# Fitting a helical minibinder to an ArsR-type protein

The surface covered by this 73-residue minibinder was mostly helical. It comprised the N-terminal helix of the target, an HTH arsR-type domain-containing protein, along with a central stretch of helices and loops and the helix near its C-terminus.

Target sequence: MAVTALLYKELILATSTSPMSTSTHSANHDTSSDSADFSSIDLAKQMQQASMQASQLLKSLSHPDRLLLLCQLTQGEYCVGELEGLVGVGQPSLSQQLGILRKDELVATRREGKQIYYRIASDDALAVLDLLYQRFCAKTE

Starting binder: SHRRVRREYNRRISKMSKEQKKQVVEETLTMTKADWDELYEFAISHGNEEAAEFVKHEQKLVSLLRYLLKQRQ

In silico complex, binder last:
Amino acid sequence: MAVTALLYKELILATSTSPMSTSTHSANHDTSSDSADFSSIDLAKQMQQASMQASQLLKSLSHPDRLLLLCQLTQGEYCVGELEGLVGVGQPSLSQQLGILRKDELVATRREGKQIYYRIASDDALAVLDLLYQRFCAKTE
Amino acid sequence: SHRRVRREYNRRISKMSKEQKKQVVEETLTMTKADWDELYEFAISHGNEEAAEFVKHEQKLVSLLRYLLKQRQ
């Protein structure tokens, strides 16, 4: 409690000093015109693609271990060994589930020395996690 | 947006040992609503709306994580 509270308070203090900047660094708008043809066939194809993307996202999130791993990764970047200790998903399932999340682009990796670190990489996944909070956790608060 | 605060948080976590990361996560999972409210008011009192937003978002994510960990028991 005290260590974590101090971490958050130090973070708040460190990010509270931001220089006020009124310099306009506005990029002049480059008129990339949104001139897509609005045909009923094109709209139907766009909706089918969105449906497939949504289905793929939900499929990725439907496994309890993948959902837990993704939620843990909102708390920071972790390597496989750290994740194993935090969430209790054992090998080889842990590496298999992380591989699926990476293939589906819900997480990204970076190499640091001999370790590979995972981080959450999908705003859509974050939005679903927020919805799950609303449906399963908010009423108990 | 709270992305700037999240990025600094991640940077600070990344400097910790495996054991320190575990301790921080375990302590965070025990935080009460009053603990989160205190952090929120602390951010507001320093005029840091980005950090206040971060605290609210973090509270939600930690609550979901706690719920999911319980389902595995």

All structures and binding effects here were computed, and none was measured. Each candidate was made from the working design, the best so far, and compared with it. Mutations always refer to the binder.

## 1. Lys60 to Ser

The Lys60 to Ser variant lost predicted affinity. In helix 4, lysine had formed a salt bridge with target Asp130 and lain against Tyr133. Serine kept both partners but offered the aspartate only a hydrogen bond, perhaps a poor substitute for a charge.

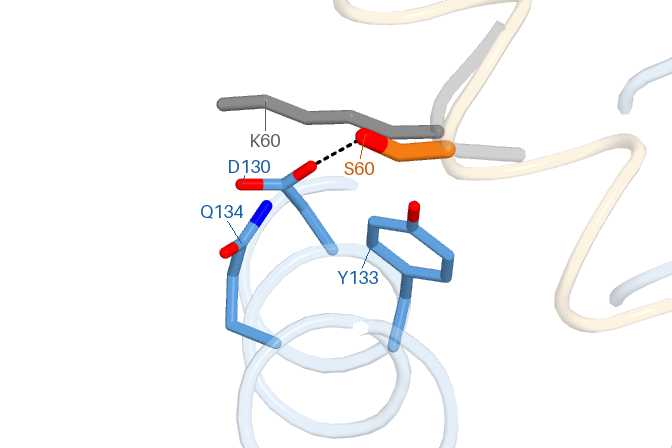
Lys60 to Ser beside target Asp130, Tyr133 and Gln134, with the old side chain gray, the new one orange and target residues blue. Dashes in these pictures mark polar contacts in a single prediction; the text counts only contacts that most of the models share.

## 2. Glu8 to Thr and Leu61 to Ile

Modelled with the target, this candidate seemed a weaker binder. In helix 1, Thr8 kept target Leu11 but no longer reached Thr15. In helix 4, Ile61 added target Cys71 and Leu129 to its Thr74 contact. Both replacements are beta-branched and less comfortable in helices, though neither was tested alone.

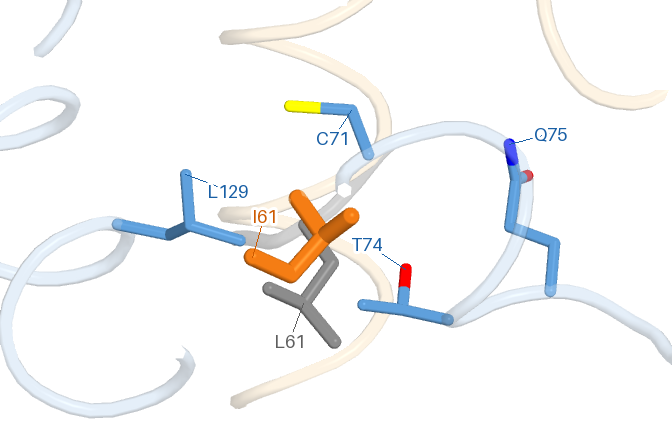
Leu61 to Ile with target Cys71, Thr74, Gln75 and Leu129.

## 3. Ala51 to Val and Leu64 to Tyr

This pair was predicted to make a much poorer binder. Both helix 4 side chains grew: Val51 touched target Leu11 as well as Ile12, and Tyr64 added Tyr133 to the leucine's pocket of Cys71, Leu129, Leu132 and Cys137. Helix 1 meanwhile lost contacts with target Thr15, suggesting that the bulk disturbed the fit.

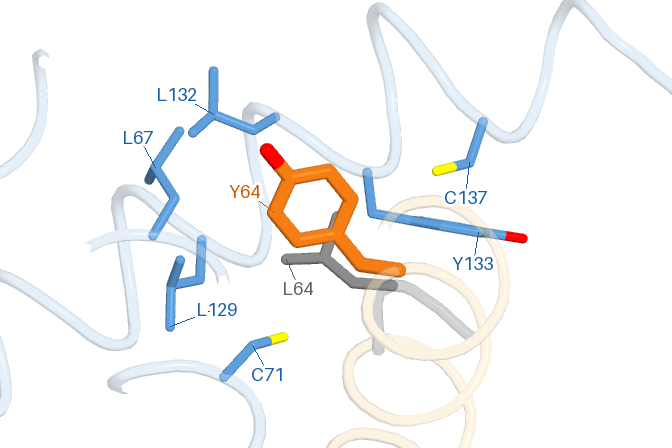
Leu64 to Tyr among target Leu67, Cys71, Leu129, Leu132, Tyr133 and Cys137.

## 4. Ala34 to Ser

The binding prediction for Ala34 to Ser was essentially no change. Neither residue made steady contact with the target from this helix 3 position, and the alanine stayed.

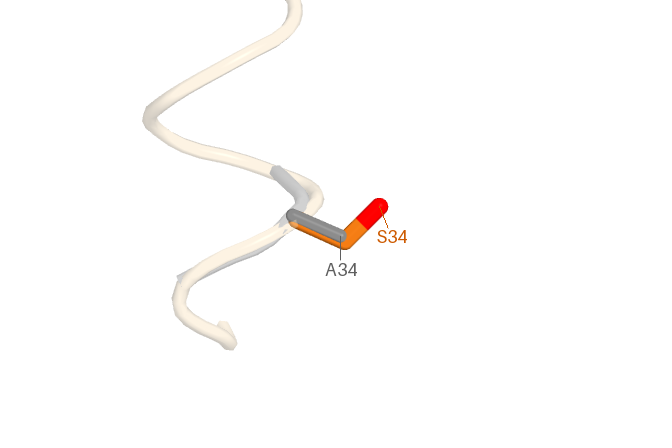
Ala34 to Ser, with no target residue near enough to draw.

## 5. Val25 to Gln

Swapping Val25 for Gln gave a stronger predicted binder. From helix 2, valine had rested against target Leu86. Glutamine preserved that contact while its longer arm hydrogen-bonded to target Gln72, the likely source of the gain. This became the working design.

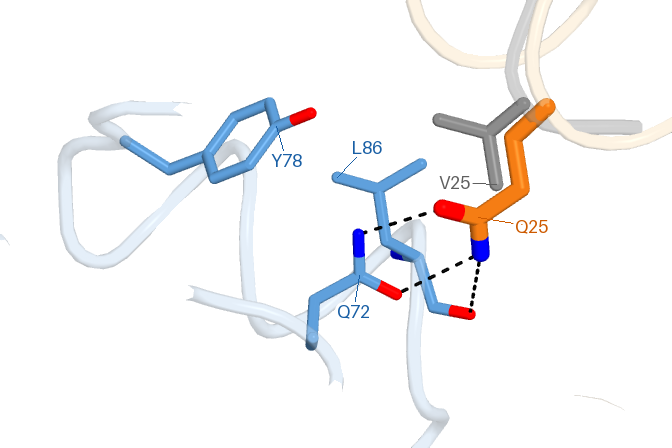
Val25 to Gln with target Gln72, Tyr78 and Leu86.

## 6. Ile13 to Arg and Gly47 to Phe

This variant lost computed affinity. Ile13, in helix 1, had only grazed the target, whereas arginine hydrogen-bonded to its Tyr78 and Gln75 backbone. Phe47, in a loop, newly met target Ile12, Leu13 and Ser16. However, binder Asn48 lost its bond to Ser16, and Lys60 its salt bridge. The new contacts may have displaced better ones.

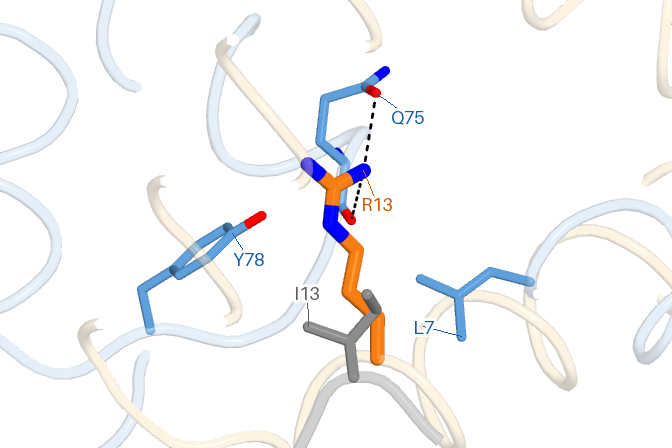
Ile13 to Arg with target Leu7, Gln75 and Tyr78.

## 7. Leu64 to Phe

In the model, Leu64 to Phe looked a far weaker binder. The ring kept the leucine's partners and added target Leu67 and Tyr133. With no second mutation to blame, the pocket appeared better shaped for leucine than for a broad, rigid ring.

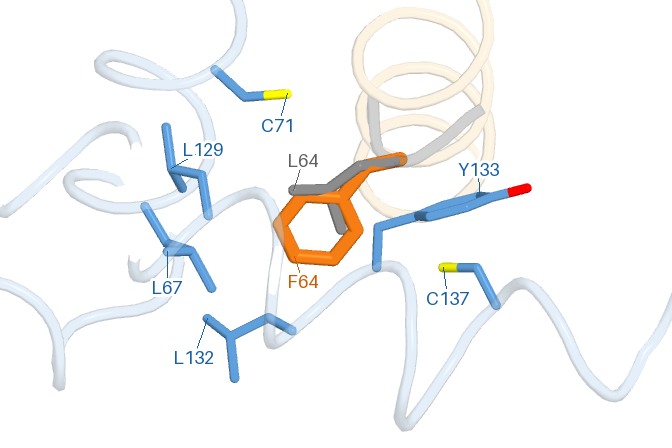
Leu64 to Phe among target Leu67, Cys71, Leu129, Leu132, Tyr133 and Cys137.

## 8. Ile13 to Val and Gln25 to Val

Against the working design, these mutations were predicted to weaken binding. Val13 remained marginal to the interface, while Val25 kept target Leu86 but gave up the bond to Gln72. That reversed candidate 5 and could by itself explain the loss.

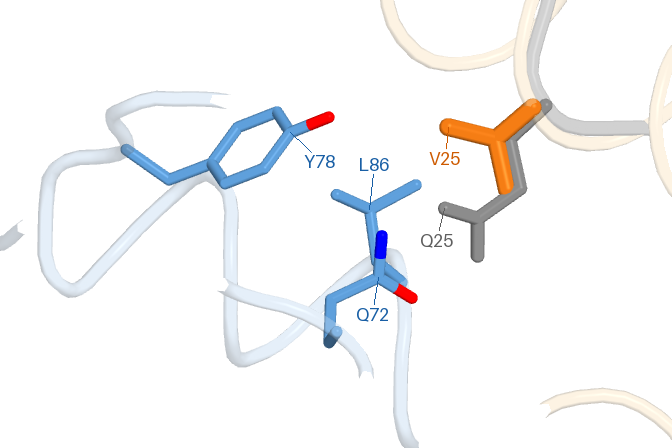
Gln25 to Val with target Gln72, Tyr78 and Leu86.

## 9. Glu38 to Asp

Predicted binding was about the same with Glu38 to Asp. The shorter acid still formed a salt bridge from helix 3 to target Lys9, so length seemed to matter little. Glutamate was retained.

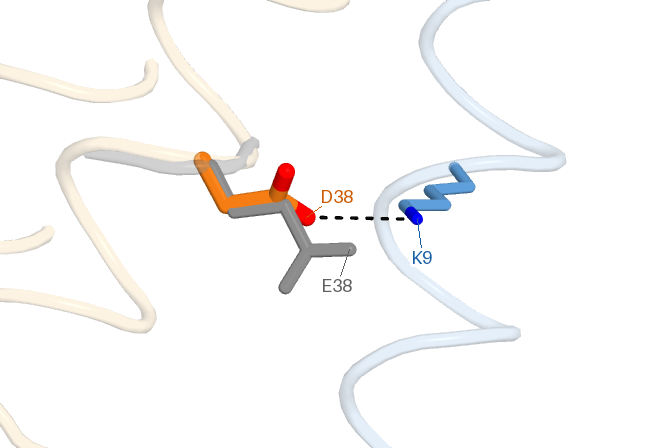
Glu38 to Asp beside target Lys9.

## 10. Arg6 to Gln

Exchanging Arg6 for Gln left an equally good binder, as computed. Arginine had hydrogen-bonded from helix 1 to the backbone of target Thr74, which glutamine only brushed. The bond appeared dispensable, but with nothing gained, arginine stayed.

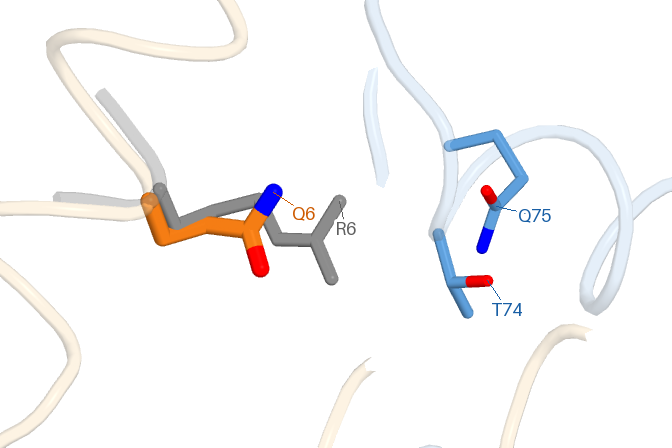
Arg6 to Gln near target Thr74 and Gln75.

## 11. Ser63 to Val and Leu65 to Arg

This variant lost a great deal of predicted affinity. In helix 4, Val63 traded a hydrogen bond to target Glu141 for contact with Cys137. Arg65 stayed against target Cys71 and Gln72 and added bonds to Gln72 and Gln75. Placing a charge beside the hydrophobic core may have been costly, but the two effects could not be separated.

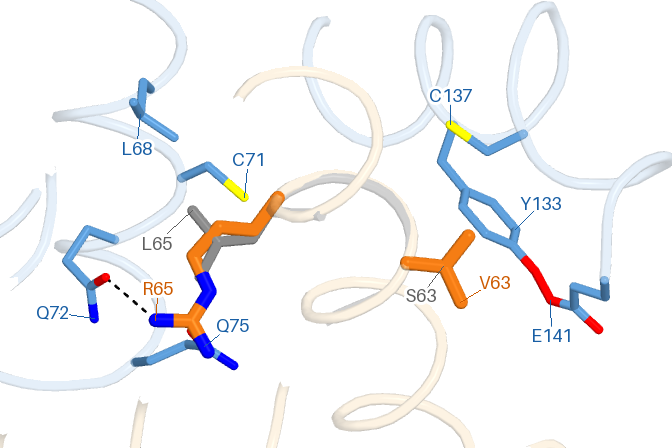
Leu65 to Arg and Ser63 to Val with target Leu68, Cys71, Gln72, Gln75, Tyr133, Cys137 and Glu141.

## 12. Asp35 to Glu

The modelled Asp35 to Glu variant seemed no different as a binder. Aspartate in helix 3 had scarcely reached target Met1, and glutamate found no steady partner. It was not carried forward.

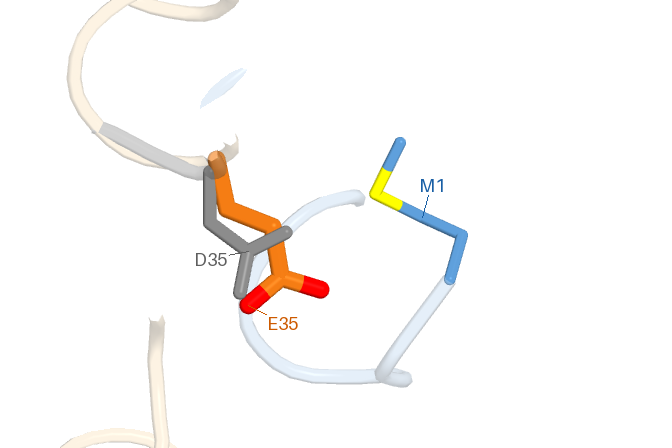
Asp35 to Glu near target Met1.

## 13. Glu58 to Pro and Arg72 to Val

Together these were predicted to leave a far poorer binder. Pro58 still touched target Tyr8 but lost the hydrogen bonds to it and Gln75, and proline tends to distort a helix. At the end of that same helix 4, Val72 gave up the salt bridge to target Asp65, the bond to the Gly88 backbone and contact with Val89.

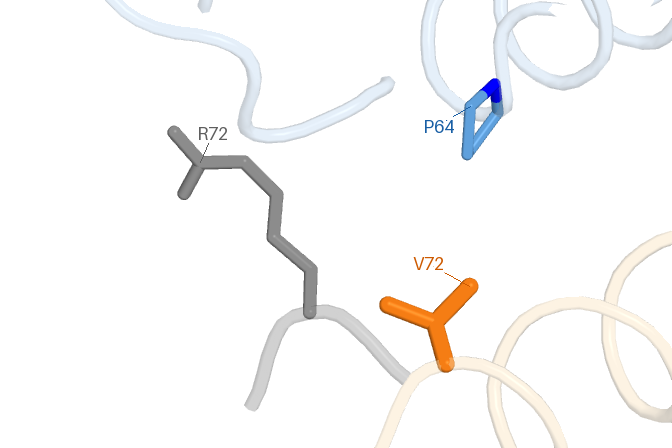
Arg72 to Val near target Pro64, with the old binder superposed on the new pose.

## 14. Lys21 to His and Thr30 to Trp

The prediction for this helix 2 pair was a large loss. His21 hydrogen-bonded to target Tyr78 but lacked the lysine's salt bridge to Glu82, and binder Lys18 also left that glutamate. Trp30, replacing a peripheral threonine, made no steady contact. The lost charge pair was a plausible cause, though not an isolated one.

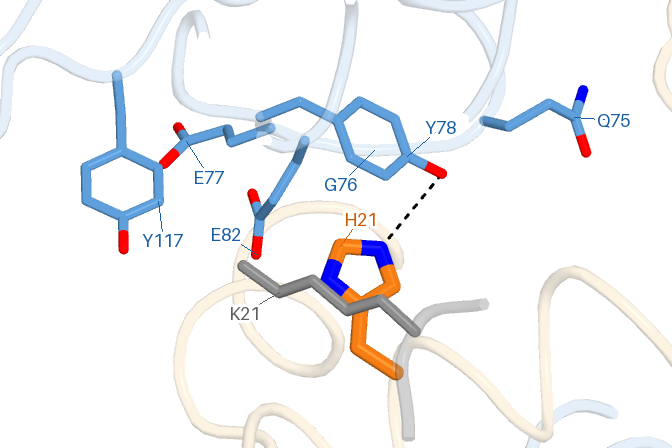
Lys21 to His with target Gln75, Gly76, Glu77, Tyr78, Glu82 and Tyr117.

## 15. Val62 to Glu

Putting Glu in place of Val62 gave a much weaker predicted binder. Both residues only skimmed target Gln75, so direct contacts did not explain it. Neighbouring Glu58 lost its bond to Gln75, hinting that the extra acid unsettled this part of helix 4.

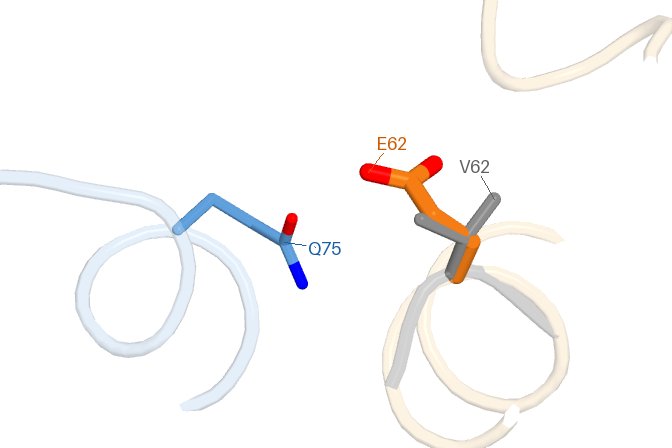
Val62 to Glu near target Gln75.

## 16. Arg72 to Asn

The Arg72 to Asn variant kept its predicted affinity and was not adopted. Asparagine touched only target Leu68, abandoning Asp65, Gly88 and Val89 at no evident cost. By inference, Pro58 was the likelier culprit in candidate 13.

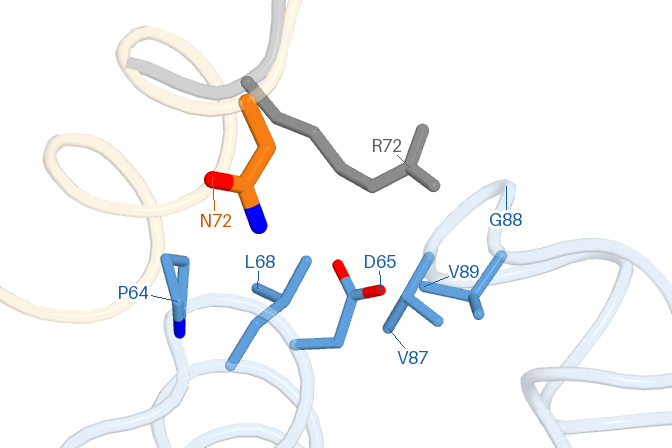
Arg72 to Asn with target Pro64, Asp65, Leu68, Val87, Gly88 and Val89.

## 17. Leu64 to Phe and Leu65 to Met

This candidate seemed a weaker binder in the model. Phe64 left target Leu129 and Cys137 for Tyr133 and Phe136, while Met65 kept Cys71 and Gln72. The loss was smaller than with Phe64 alone, so flexible methionine may have partly accommodated the ring.

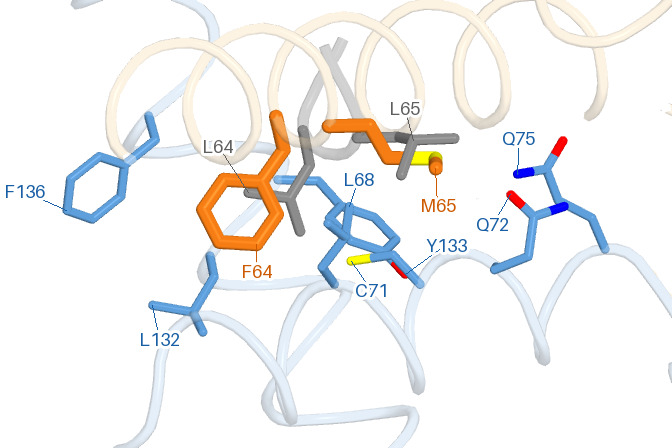
Leu64 to Phe and Leu65 to Met with target Leu68, Cys71, Gln72, Gln75, Leu132, Tyr133 and Phe136.

## 18. Leu39 to His and Glu58 to Gln

These mutations were predicted to make a better binder. In helix 3, His39 kept target Tyr8 and exchanged Lys9 for Ala5. Gln58 preserved the bonds to target Tyr8 and Gln75 without a charge. Binder Tyr9 also engaged Gln75, while Lys60 lost its salt bridge, which was evidently not essential. Neither mutation could take sole credit, and both entered the working design.

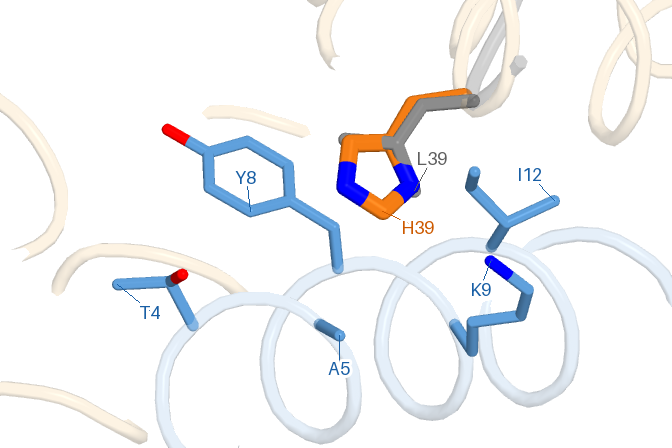
Leu39 to His with target Thr4, Ala5, Tyr8, Lys9 and Ile12.

## 19. Glu27 to Ile

The predicted effect of Glu27 to Ile was a loss. From helix 2, glutamate had lain against target Met1, Val3 and Thr4, hydrogen-bonding to the backbone of the latter two. Isoleucine merely touched Thr4. The free amides at the start of a helix favor an acid, which probably explained the difference.

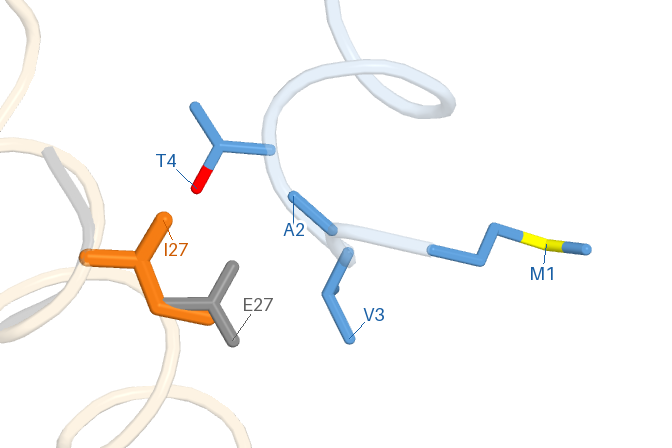
Glu27 to Ile with target Met1, Ala2, Val3 and Thr4.

## What the target wants

The best design was candidate 18, carrying Val25 to Gln, Leu39 to His and Glu58 to Gln. It was predicted to bind far better than the starting design, with a confidently modelled interface.

Final binder: SHRRVRREYNRRISKMSKEQKKQVQEETLTMTKADWDEHYEFAISHGNEEAAEFVKHQQKLVSLLRYLLKQRQ

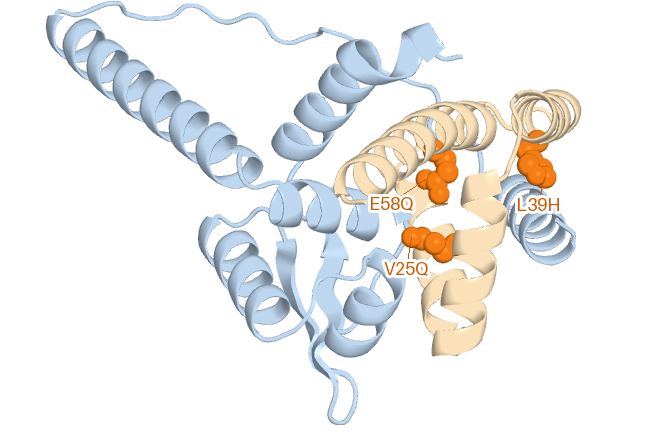
The final complex, with the target pale blue, the binder pale orange and side chains changed from the start as orange spheres.

The predictions favored an aliphatic core on binder helix 4, with Leu64 in the target's Cys71, Leu129, Leu132 and Cys137 pocket and Leu61, Leu65 and Leu68 nearby. Binder Tyr9, Trp36 and Phe42, never varied, laid aromatic rings against the target's N-terminal helix.

Around these, the models preferred polar groups with well-placed partners: binder Gln25 for target Gln72, Glu27 for the N-terminal backbone, and Gln58, introduced alongside His39, for Tyr8 and Gln75. Lysine fared better than serine at binder position 60, and was probably worth keeping at 21, opposite target Glu82. Positions 6, 34, 35, 38 and 72 tolerated the single substitutions tried.

The predictions argued against aromatic rings at binder position 64, an acid at 62, a hydrophobic residue at 27 and, less certainly, proline at 58 or arginine at 65. Extra contacts alone did not reliably improve predicted binding, especially when they came with extra bulk.